# Shaping a nanobody against an OsmC family protein

The target is a bacterial protein of the OsmC family. The site considered here is mostly helical, a mixture of charged, polar and hydrophobic side chains with an adjoining loop.

Target sequence: MKAEVTWVEGMKFEGLSESGHRVLLDGANPGEGPSPMELVLMAIGGCSSIDVVSILEKGRQAVTGCKVEIDTVRAETAPRVFKKIHLEFVVTGHELAEKQVARAVDLSMEKYCSVSLMLEKSVEITHGYRIVAA

Starting nanobody: EVQLVESGGGLVQPGGSLTLSCAASGSISSMDFIAWYRQAPGKKRELVAGIIFEDEISYMDSVKGRFTISRDNAKNSVYLQMNSLRAEDTAVYYCAAEGFGDYRPDYWGQGTLVTVSS

Structure prediction before any mutation:
């Protein structure tokens, strides 16, 4: 897998994926796009949510929404790496089976999500879930 | 790489029965989703029956009580018993062994035709 990141101006960069998709990155706070560290959080949330939704749909669960609330603890000194990441999956649907939701989240975080499996070698990652009736 | 080969399709009258078989060239016991799909002419492919997490079975509503999915890990095989067949069950049936996530391989058979007609 390949990607390019090109300086635009100031602290702004443009990411280009091999598949041809563009994302603005901005190191400024506040900025005009997500910071690199914010993109890491969106990557783990996105990667894991894809699995959760796919597993639940194949289990014929009537899922109507999936949101991941992400909280972190960063090192107090530079380079201020993530020390802890917690993912709280908020799964919305009709008469969802709690056992299936719990198993989908566990399987994603422990087996399928490559971003989580890569990061957990250096970051403490925890997860939980809650179900919301649609 | 695992190859899946379906068999057991054919022509059957309404109310009849067929057993579809799917032989895998290697172990599918580690795949988290084992399923039968079907596709009728001019329609999207639809999930008919699946085994997820090795112990959870689901069926599309229109086949509940008529179809039974099973697997035999020792023989690397998946089966679909189809009873009380109806004209709307006419389709090409595909066996699938699937993983989840962007990097999990999916294996699909070539399909076997089931025609329910008098």
């Amino acid at each position: 897998m390949k990607a390019e990141v090109t300086w635009v101006e100031g602290m702004k960069f443009e990411g280009l994926s091999e598949s041809g998709h563009r994302v603005l990155l901005d190191g400024a706070n506040p900025g005009e796009g997500p910071s690199p560290m914010e993109l890491v959080l969106m990557a783990i949330g996105g990667c894991s949510s894809i699995d959760v939704v796919s597993i639940l749909e194949k289990g014929r669960q009537a899922v109507t929404g999936c949101k991941v609330e992400i909280d972190t603890v960063r090192a107090e000194t530079a380079p201020r790496v993530f020390k802890k990441i917690h993912l709280e999956f908020v799964v919305t649907g009709h008469e969802l089976a709690e056992k299936q939701v719990a198993r989908a989240v566990d399987l994603s975080m422990e087996k399928y999500c490559s971003v989580s499996l890569m990061l957990e070698k250096s970051v403490e990652i925890t997860h939980g879930y809650r179900i919301v009736a649609a | 790489e695992v190859q899946l080969v379906e068999s057991g399709g054919g022509l059957v009258q309404p109310g009849g029965s067929l057993t579809l078989s799917c032989a895998a060239s290697g172990s599918i016991s580690s795949m988290d989703f084992i399923a039968w799909y079907r596709q009728a002419p001019g329609k999207k492919r639809e999930l008919v029956a699946g085994i997820i997490f090795e112990d959870e079975i689901s069926y599309m509503d229109s086949v509940k009580g008529r179809f039974t999915i099973s697997r035999d890990n020792a023989k690397n095989s998946v089966y679909l018993q189809m009873n009380s067949l109806r004209a709307e069950d006419t389709a090409v049936y595909y066996c699938a062994a699937e993983g989840f996530g962007d990097y999990r391989p999916d294996y699909w058979g070539q399909g076997t035709l089931v025609t329910v007609s008098s």

Every structure and binding outcome below comes from computation, and none from experiment. Numbering runs sequentially along each chain rather than by an antibody scheme, and residues belong to the binder unless marked as the target's. Each round mutates the parent, meaning the best design so far, and is judged against it.

## The three CDR loops

Round 1 makes E98→D in CDR3. The starting nanobody cannot be placed reliably on the target, so E98 has no known partner. According to the prediction, the mutation makes the binder about as good at holding the target as before, and it is not kept. D98 forms a salt bridge with target K58, but this charge pair apparently brings no net advantage.

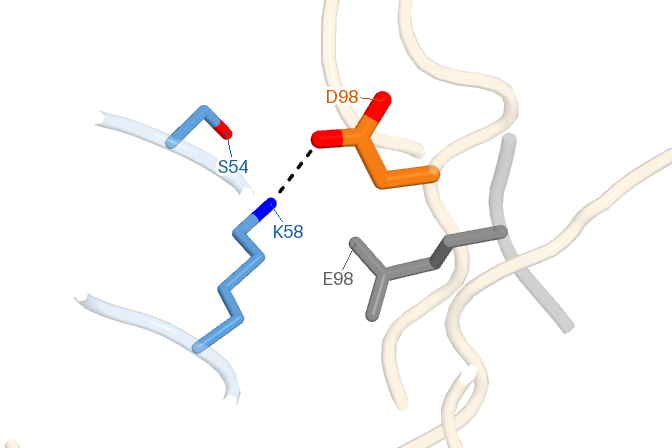
E98→D beside target S54 and K58, with the old side chain gray, the new one orange and target residues blue. Each close-up shows one of several predicted models, with close polar atoms joined by dashes; a bond that most other predictions lack is treated as absent in the text.

Round 2 makes F33→L in CDR1, where the original contacts are likewise unknown. Relative to the parent, it is predicted to disfavor complex formation and is dropped. The variant has no dependable placement either, so contacts cannot explain the cost of removing the ring.

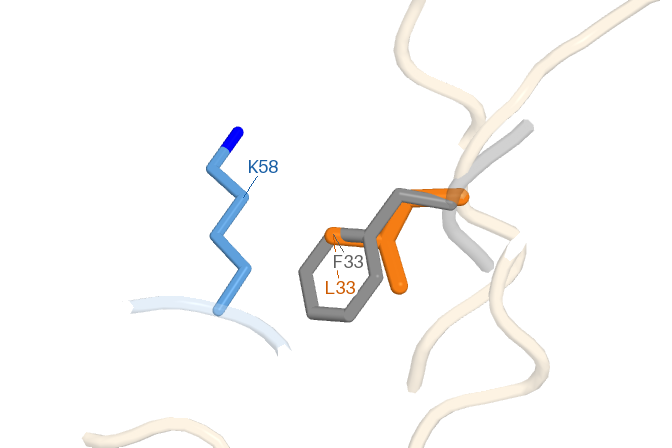
F33→L beside target K58.

Round 3 combines I52→D + R104→W, in CDR2 and CDR3, with no assignable partner for either original residue. With this pair, the modelled complex seems more loosely bound, and the parent stays. The arrangement remains uncertain, and neither mutation can be blamed alone.

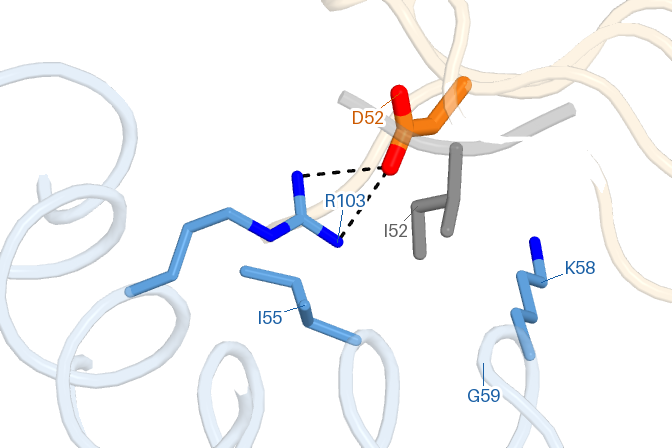
I52→D beside target I55, K58, G59 and R103.

Round 4 makes I52→L, exchanging the still unplaced isoleucine for its isomer. Given this mutation, the model expects greatly improved binding, and the variant becomes the parent. The nanobody now has a defined position, with L52 against target K58. Lysine has a hydrocarbon stem beneath its charge, and leucine, branching farther from the backbone than isoleucine, may fit that stem better.

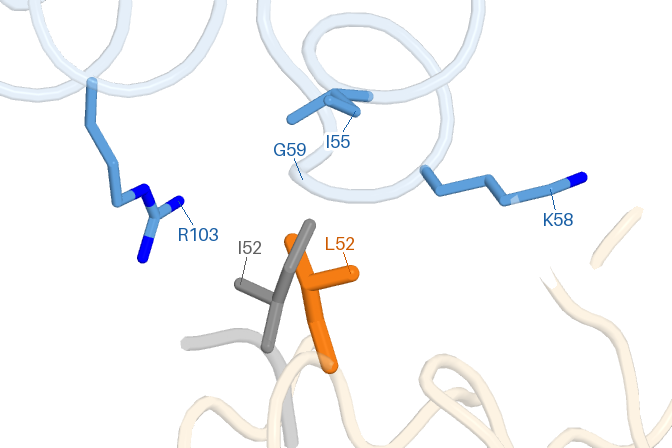
I52→L beside target I55, K58, G59 and R103.

## Aromatic side chains and the far end of CDR2

Round 5 makes Y103→Q, replacing a CDR3 tyrosine with no lasting target contact. Set against the parent, the variant is predicted to be a roughly equivalent binder and is not kept. Q103 also finds no steady partner. Elsewhere, salt bridges join D32 to target K111 and D55 to target R103, while E56 meets target Q100. Exposed charge pairs compete with water, which may explain their lack of effect.

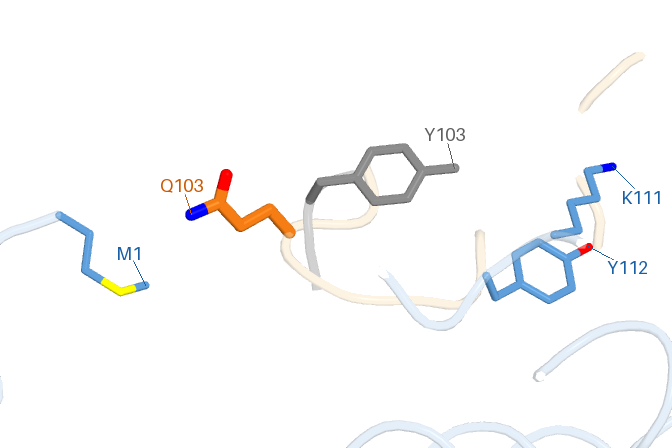
Y103→Q with target M1, K111 and Y112.

Round 6 combines F53→L + Y59→F in CDR2. F53 rests against target I55, R103 and L107, while Y59 makes a backbone hydrogen bond to target R60. Swapping in this pair is expected to leave a weaker binder, so it is dropped. L53 loses target I55, and F59 only grazes target R60. Either loss could matter, and the outlying contacts of round 5 reappear without compensating.

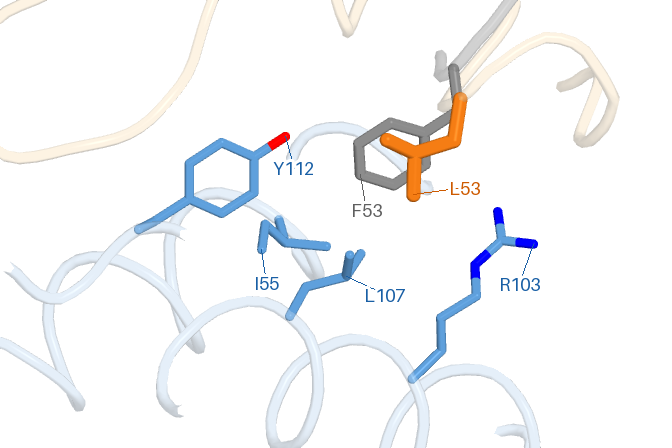
F53→L among target I55, R103, L107 and Y112.

Round 7 combines F53→H + D102→Q, altering the same phenylalanine and a CDR3 aspartate that hydrogen-bonds to target S114. According to the prediction, the binder becomes worse at holding the target, and the parent stays.

H53 keeps target R103 and L107 and hydrogen-bonds to target Y112, but loses target I55. Q102 touches target I50 in place of the serine bond. The D32 and D55 salt bridges return, yet the new polar contacts seemingly fail to repay what the pair gives up.

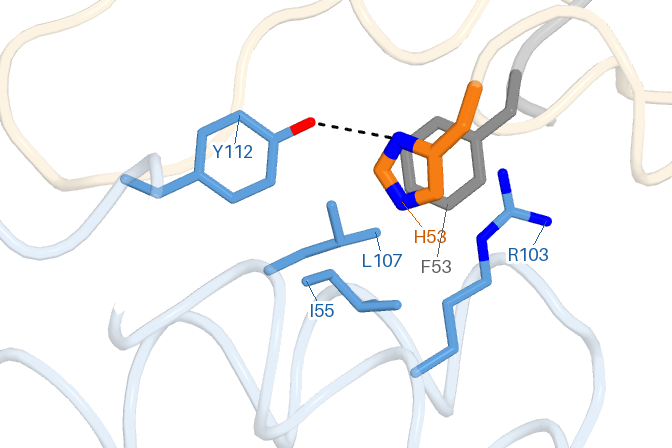
F53→H among target I55, R103, L107 and Y112.

Round 8 combines S58→N + Y103→D. S58, in CDR2, lies against target R60, whereas Y103 has no steady partner. Relative to the parent, the pair is predicted to favor complex formation, and both mutations are carried forward.

N58 reaches target G59 as well as R60, D103 makes no lasting contact, and E98 now leans on target K58. The larger asparagine may cover the end of the target helix better, but its effect cannot be separated from that of the added negative charge.

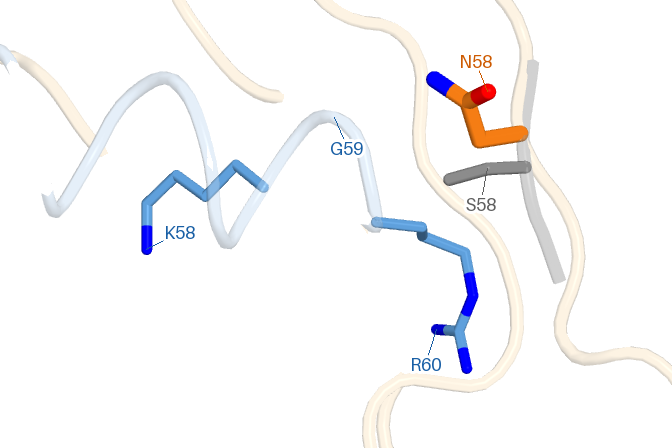
S58→N beside target K58, G59 and R60.

## Around target I55, K58 and R60

Round 9 combines D32→Q + L52→F. D32, in CDR1, touches and hydrogen-bonds to target Y112, and L52 sits on target K58. With these mutations, the computed complex seems far more loosely bound, and both are discarded. No reliable arrangement remains. A disturbed hydrogen bond and crowding by the new ring are both possible causes.

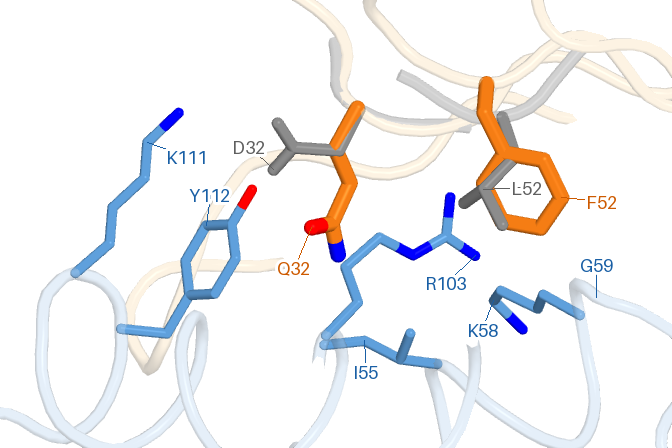
D32→Q + L52→F laid onto the parent's pose, near target I55, K58, G59, R103, K111 and Y112.

Round 10 combines L52→F + D102→I, changing the residues that meet target K58 and S114, respectively. Given this pair, the model expects diminished binding, so the parent stays.

F52 covers target K58 and G59, and I102 trades the hydrogen bond for contact with target C47 and I50. Framework L47 meets target K58 and R60, and V48 gains a backbone hydrogen bond to target R60, but F53 leaves target I55. The binder may have shifted into a poorer fit, although either mutation could be responsible.

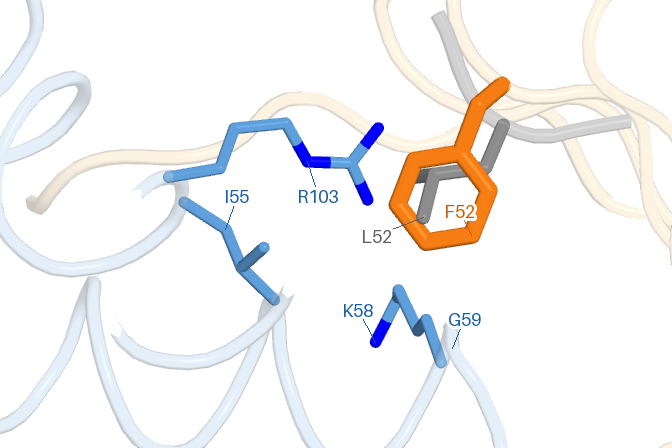
L52→F beside target I55, K58, G59 and R103.

Round 11 makes L52→R alone, at the contact with target K58. Set against the parent, this variant is a much weaker predicted binder and is discarded. It can no longer be placed with confidence. A plausible reason is that a long, positive side chain is unwelcome beside target K58 and R103, both positive themselves.

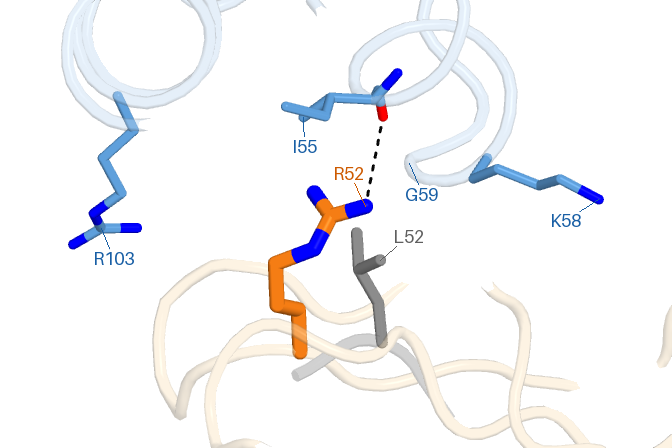
L52→R beside target I55, K58, G59 and R103.

Round 12 combines F53→Y + G101→V. In this parent F53 touches target I55, R103, L107 and Y112, and G101, in CDR3, makes a backbone hydrogen bond to target D51. Swapping in the pair is predicted to leave a far weaker binder, and neither mutation is kept.

The variant has no trustworthy placement. Tyrosine adds a hydroxyl at a partly hydrophobic patch, and valine adds bulk while restricting the backbone, so either might spoil the fit.

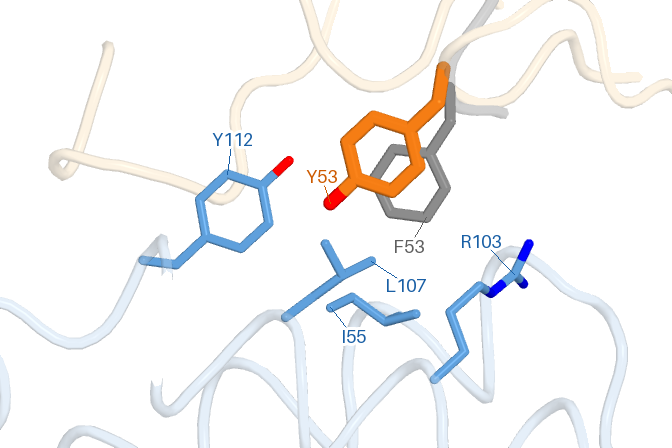
F53→Y laid onto the parent's pose, among target I55, R103, L107 and Y112.

Round 13 makes Y59→E, at the residue whose backbone bonds to target R60. According to the prediction, the binder is essentially no better or worse at holding the target, and Y59 stays. E59 preserves the hydrogen bond, which suggests that a backbone contact can survive a very different side chain. Survival is not guaranteed, since the double mutant of round 6 loses it.

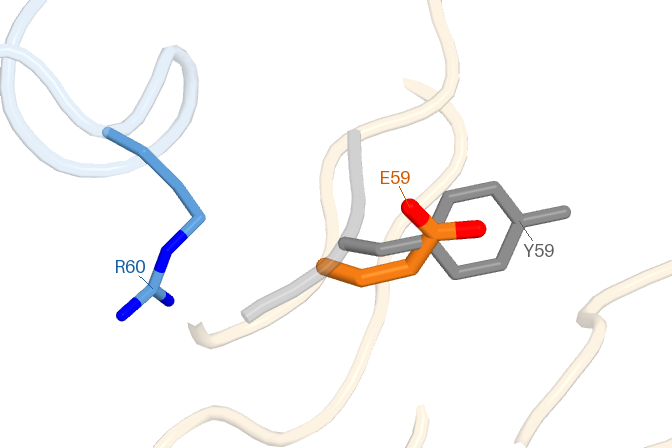
Y59→E beside target R60.

Round 14 combines L52→Q + E56→W in CDR2. L52 lies on target K58, and E56 forms a salt bridge with target R103. Relative to the parent, the pair is computed to disfavor complex formation and is dropped.

Q52 keeps target K58 and hydrogen-bonds to the backbone of target I55. W56 rests on target Q100 and R103 without pairing charges, and E98 no longer leans on target K58. The lost salt bridge or the added polarity at position 52 may outweigh the new contacts.

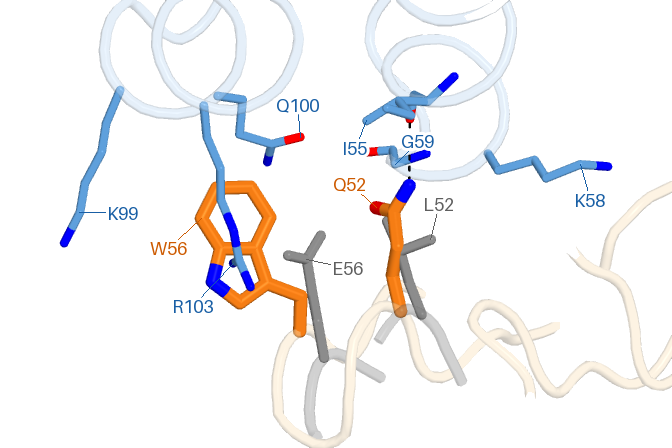
L52→Q + E56→W near target I55, K58, G59, K99, Q100 and R103.

Round 15 combines D32→Y + F100→N. D32 bonds to target Y112, while F100, in CDR3, spreads over target S54, I55, K58 and Y112. With this pair, the modelled complex seems much more loosely bound, and the parent stays. The binder loses its defined position. A small amide probably cannot replace the broad ring, although the change at D32 could also account for the result.

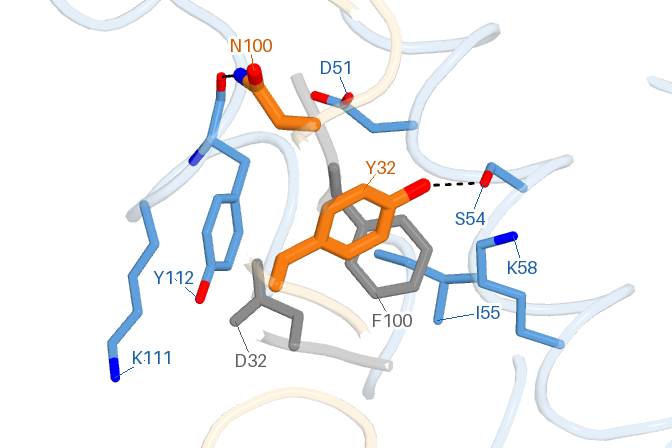
D32→Y + F100→N near target D51, S54, I55, K58, K111 and Y112.

Round 16 makes L52→W alone, again opposite target K58. Given this mutation, the model expects diminished binding, so leucine stays. W52 touches target I55, K58 and G59, and the L47 and V48 framework contacts of round 10 return. Their appearance with both aromatic replacements suggests that a bulky ring reseats the binder, touching more of the target without fitting it better.

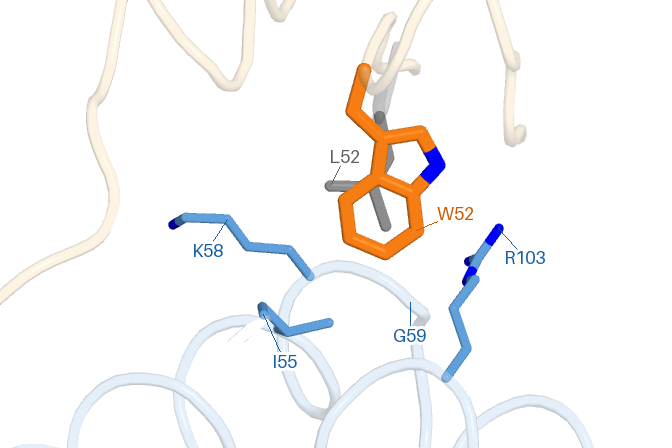
L52→W beside target I55, K58, G59 and R103.

## CDR3 and the hydrophobic patch under CDR2

Round 17 makes G99→H, at a CDR3 glycine with no steady target contact. Set against the parent, the variant is a stronger predicted binder and takes its place. H99 has no lasting partner either, and E98 stops packing against target K58, though the two are linked by a salt bridge. The contacts do not explain the gain. Replacing glycine might restrain the loop, but that is conjecture.

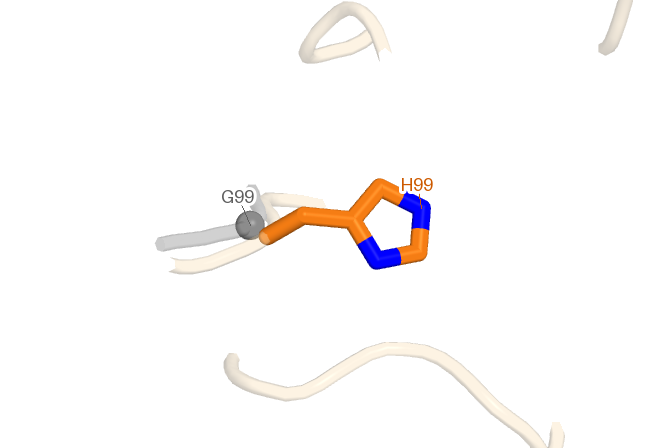
G99→H, with no target residue near enough to be drawn.

Round 18 makes F53→I, replacing the ring that lies on target I55, R103 and L107. Swapping in isoleucine is expected to leave a weaker binder, so F53 stays. I53 touches target I55 and Y112 but loses target R103 and L107. Like leucine and histidine, it apparently covers only part of the patch that phenylalanine spans.

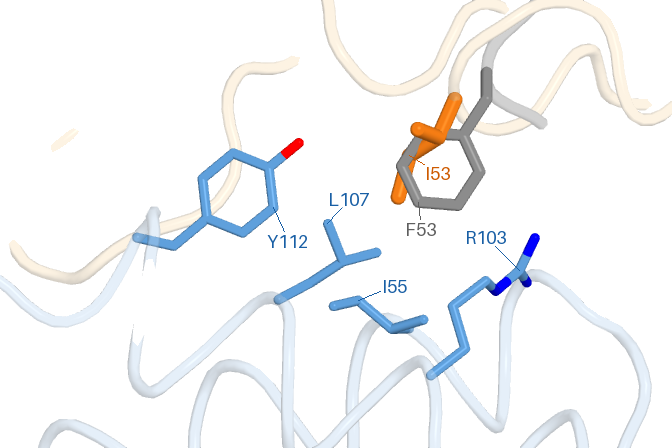
F53→I among target I55, R103, L107 and Y112.

## The interface as a whole

The best design carries I52→L + S58→N + G99→H + Y103→D. It is predicted to bind far better than the start, with moderate confidence in the modelled interface.

Final nanobody: EVQLVESGGGLVQPGGSLTLSCAASGSISSMDFIAWYRQAPGKKRELVAGILFEDEINYMDSVKGRFTISRDNAKNSVYLQMNSLRAEDTAVYYCAAEHFGDDRPDYWGQGTLVTVSS

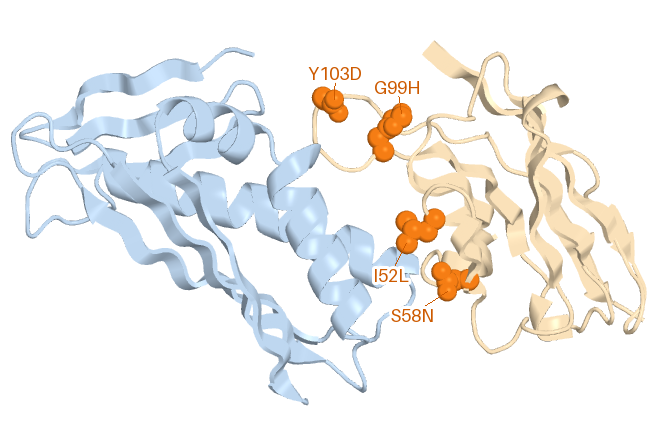
The whole final complex, with the target pale blue, the binder pale orange and side chains that differ from the start as orange spheres.

The predictions favor a closely fitted hydrophobic center around target I55 and the stem of target K58. Leucine is the best residue tried at binder position 52, and phenylalanine at 53, where it spans target I55, R103 and L107. F33 and F100 add aromatic surface against target K58, with F100 also reaching target S54, I55 and Y112.

Around that center, the favored design keeps polar partners. E56 and E98 pair with target R103 and K58, D32 and D102 hydrogen-bond to target Y112 and S114, and backbone bonds join G101 to target D51 and L47 to target R60. N58 covers target G59 and R60, though its predicted benefit is seen only together with D103. H99 is favored without any steady contact.

The predictions argue against positive charge or large rings at position 52 and against aliphatic replacements for F33 or F53. They also discourage changing D32, E56, F100, G101 or D102, although that evidence comes only from paired mutations. At this site, they favor side chains that fit over side chains that simply add contacts.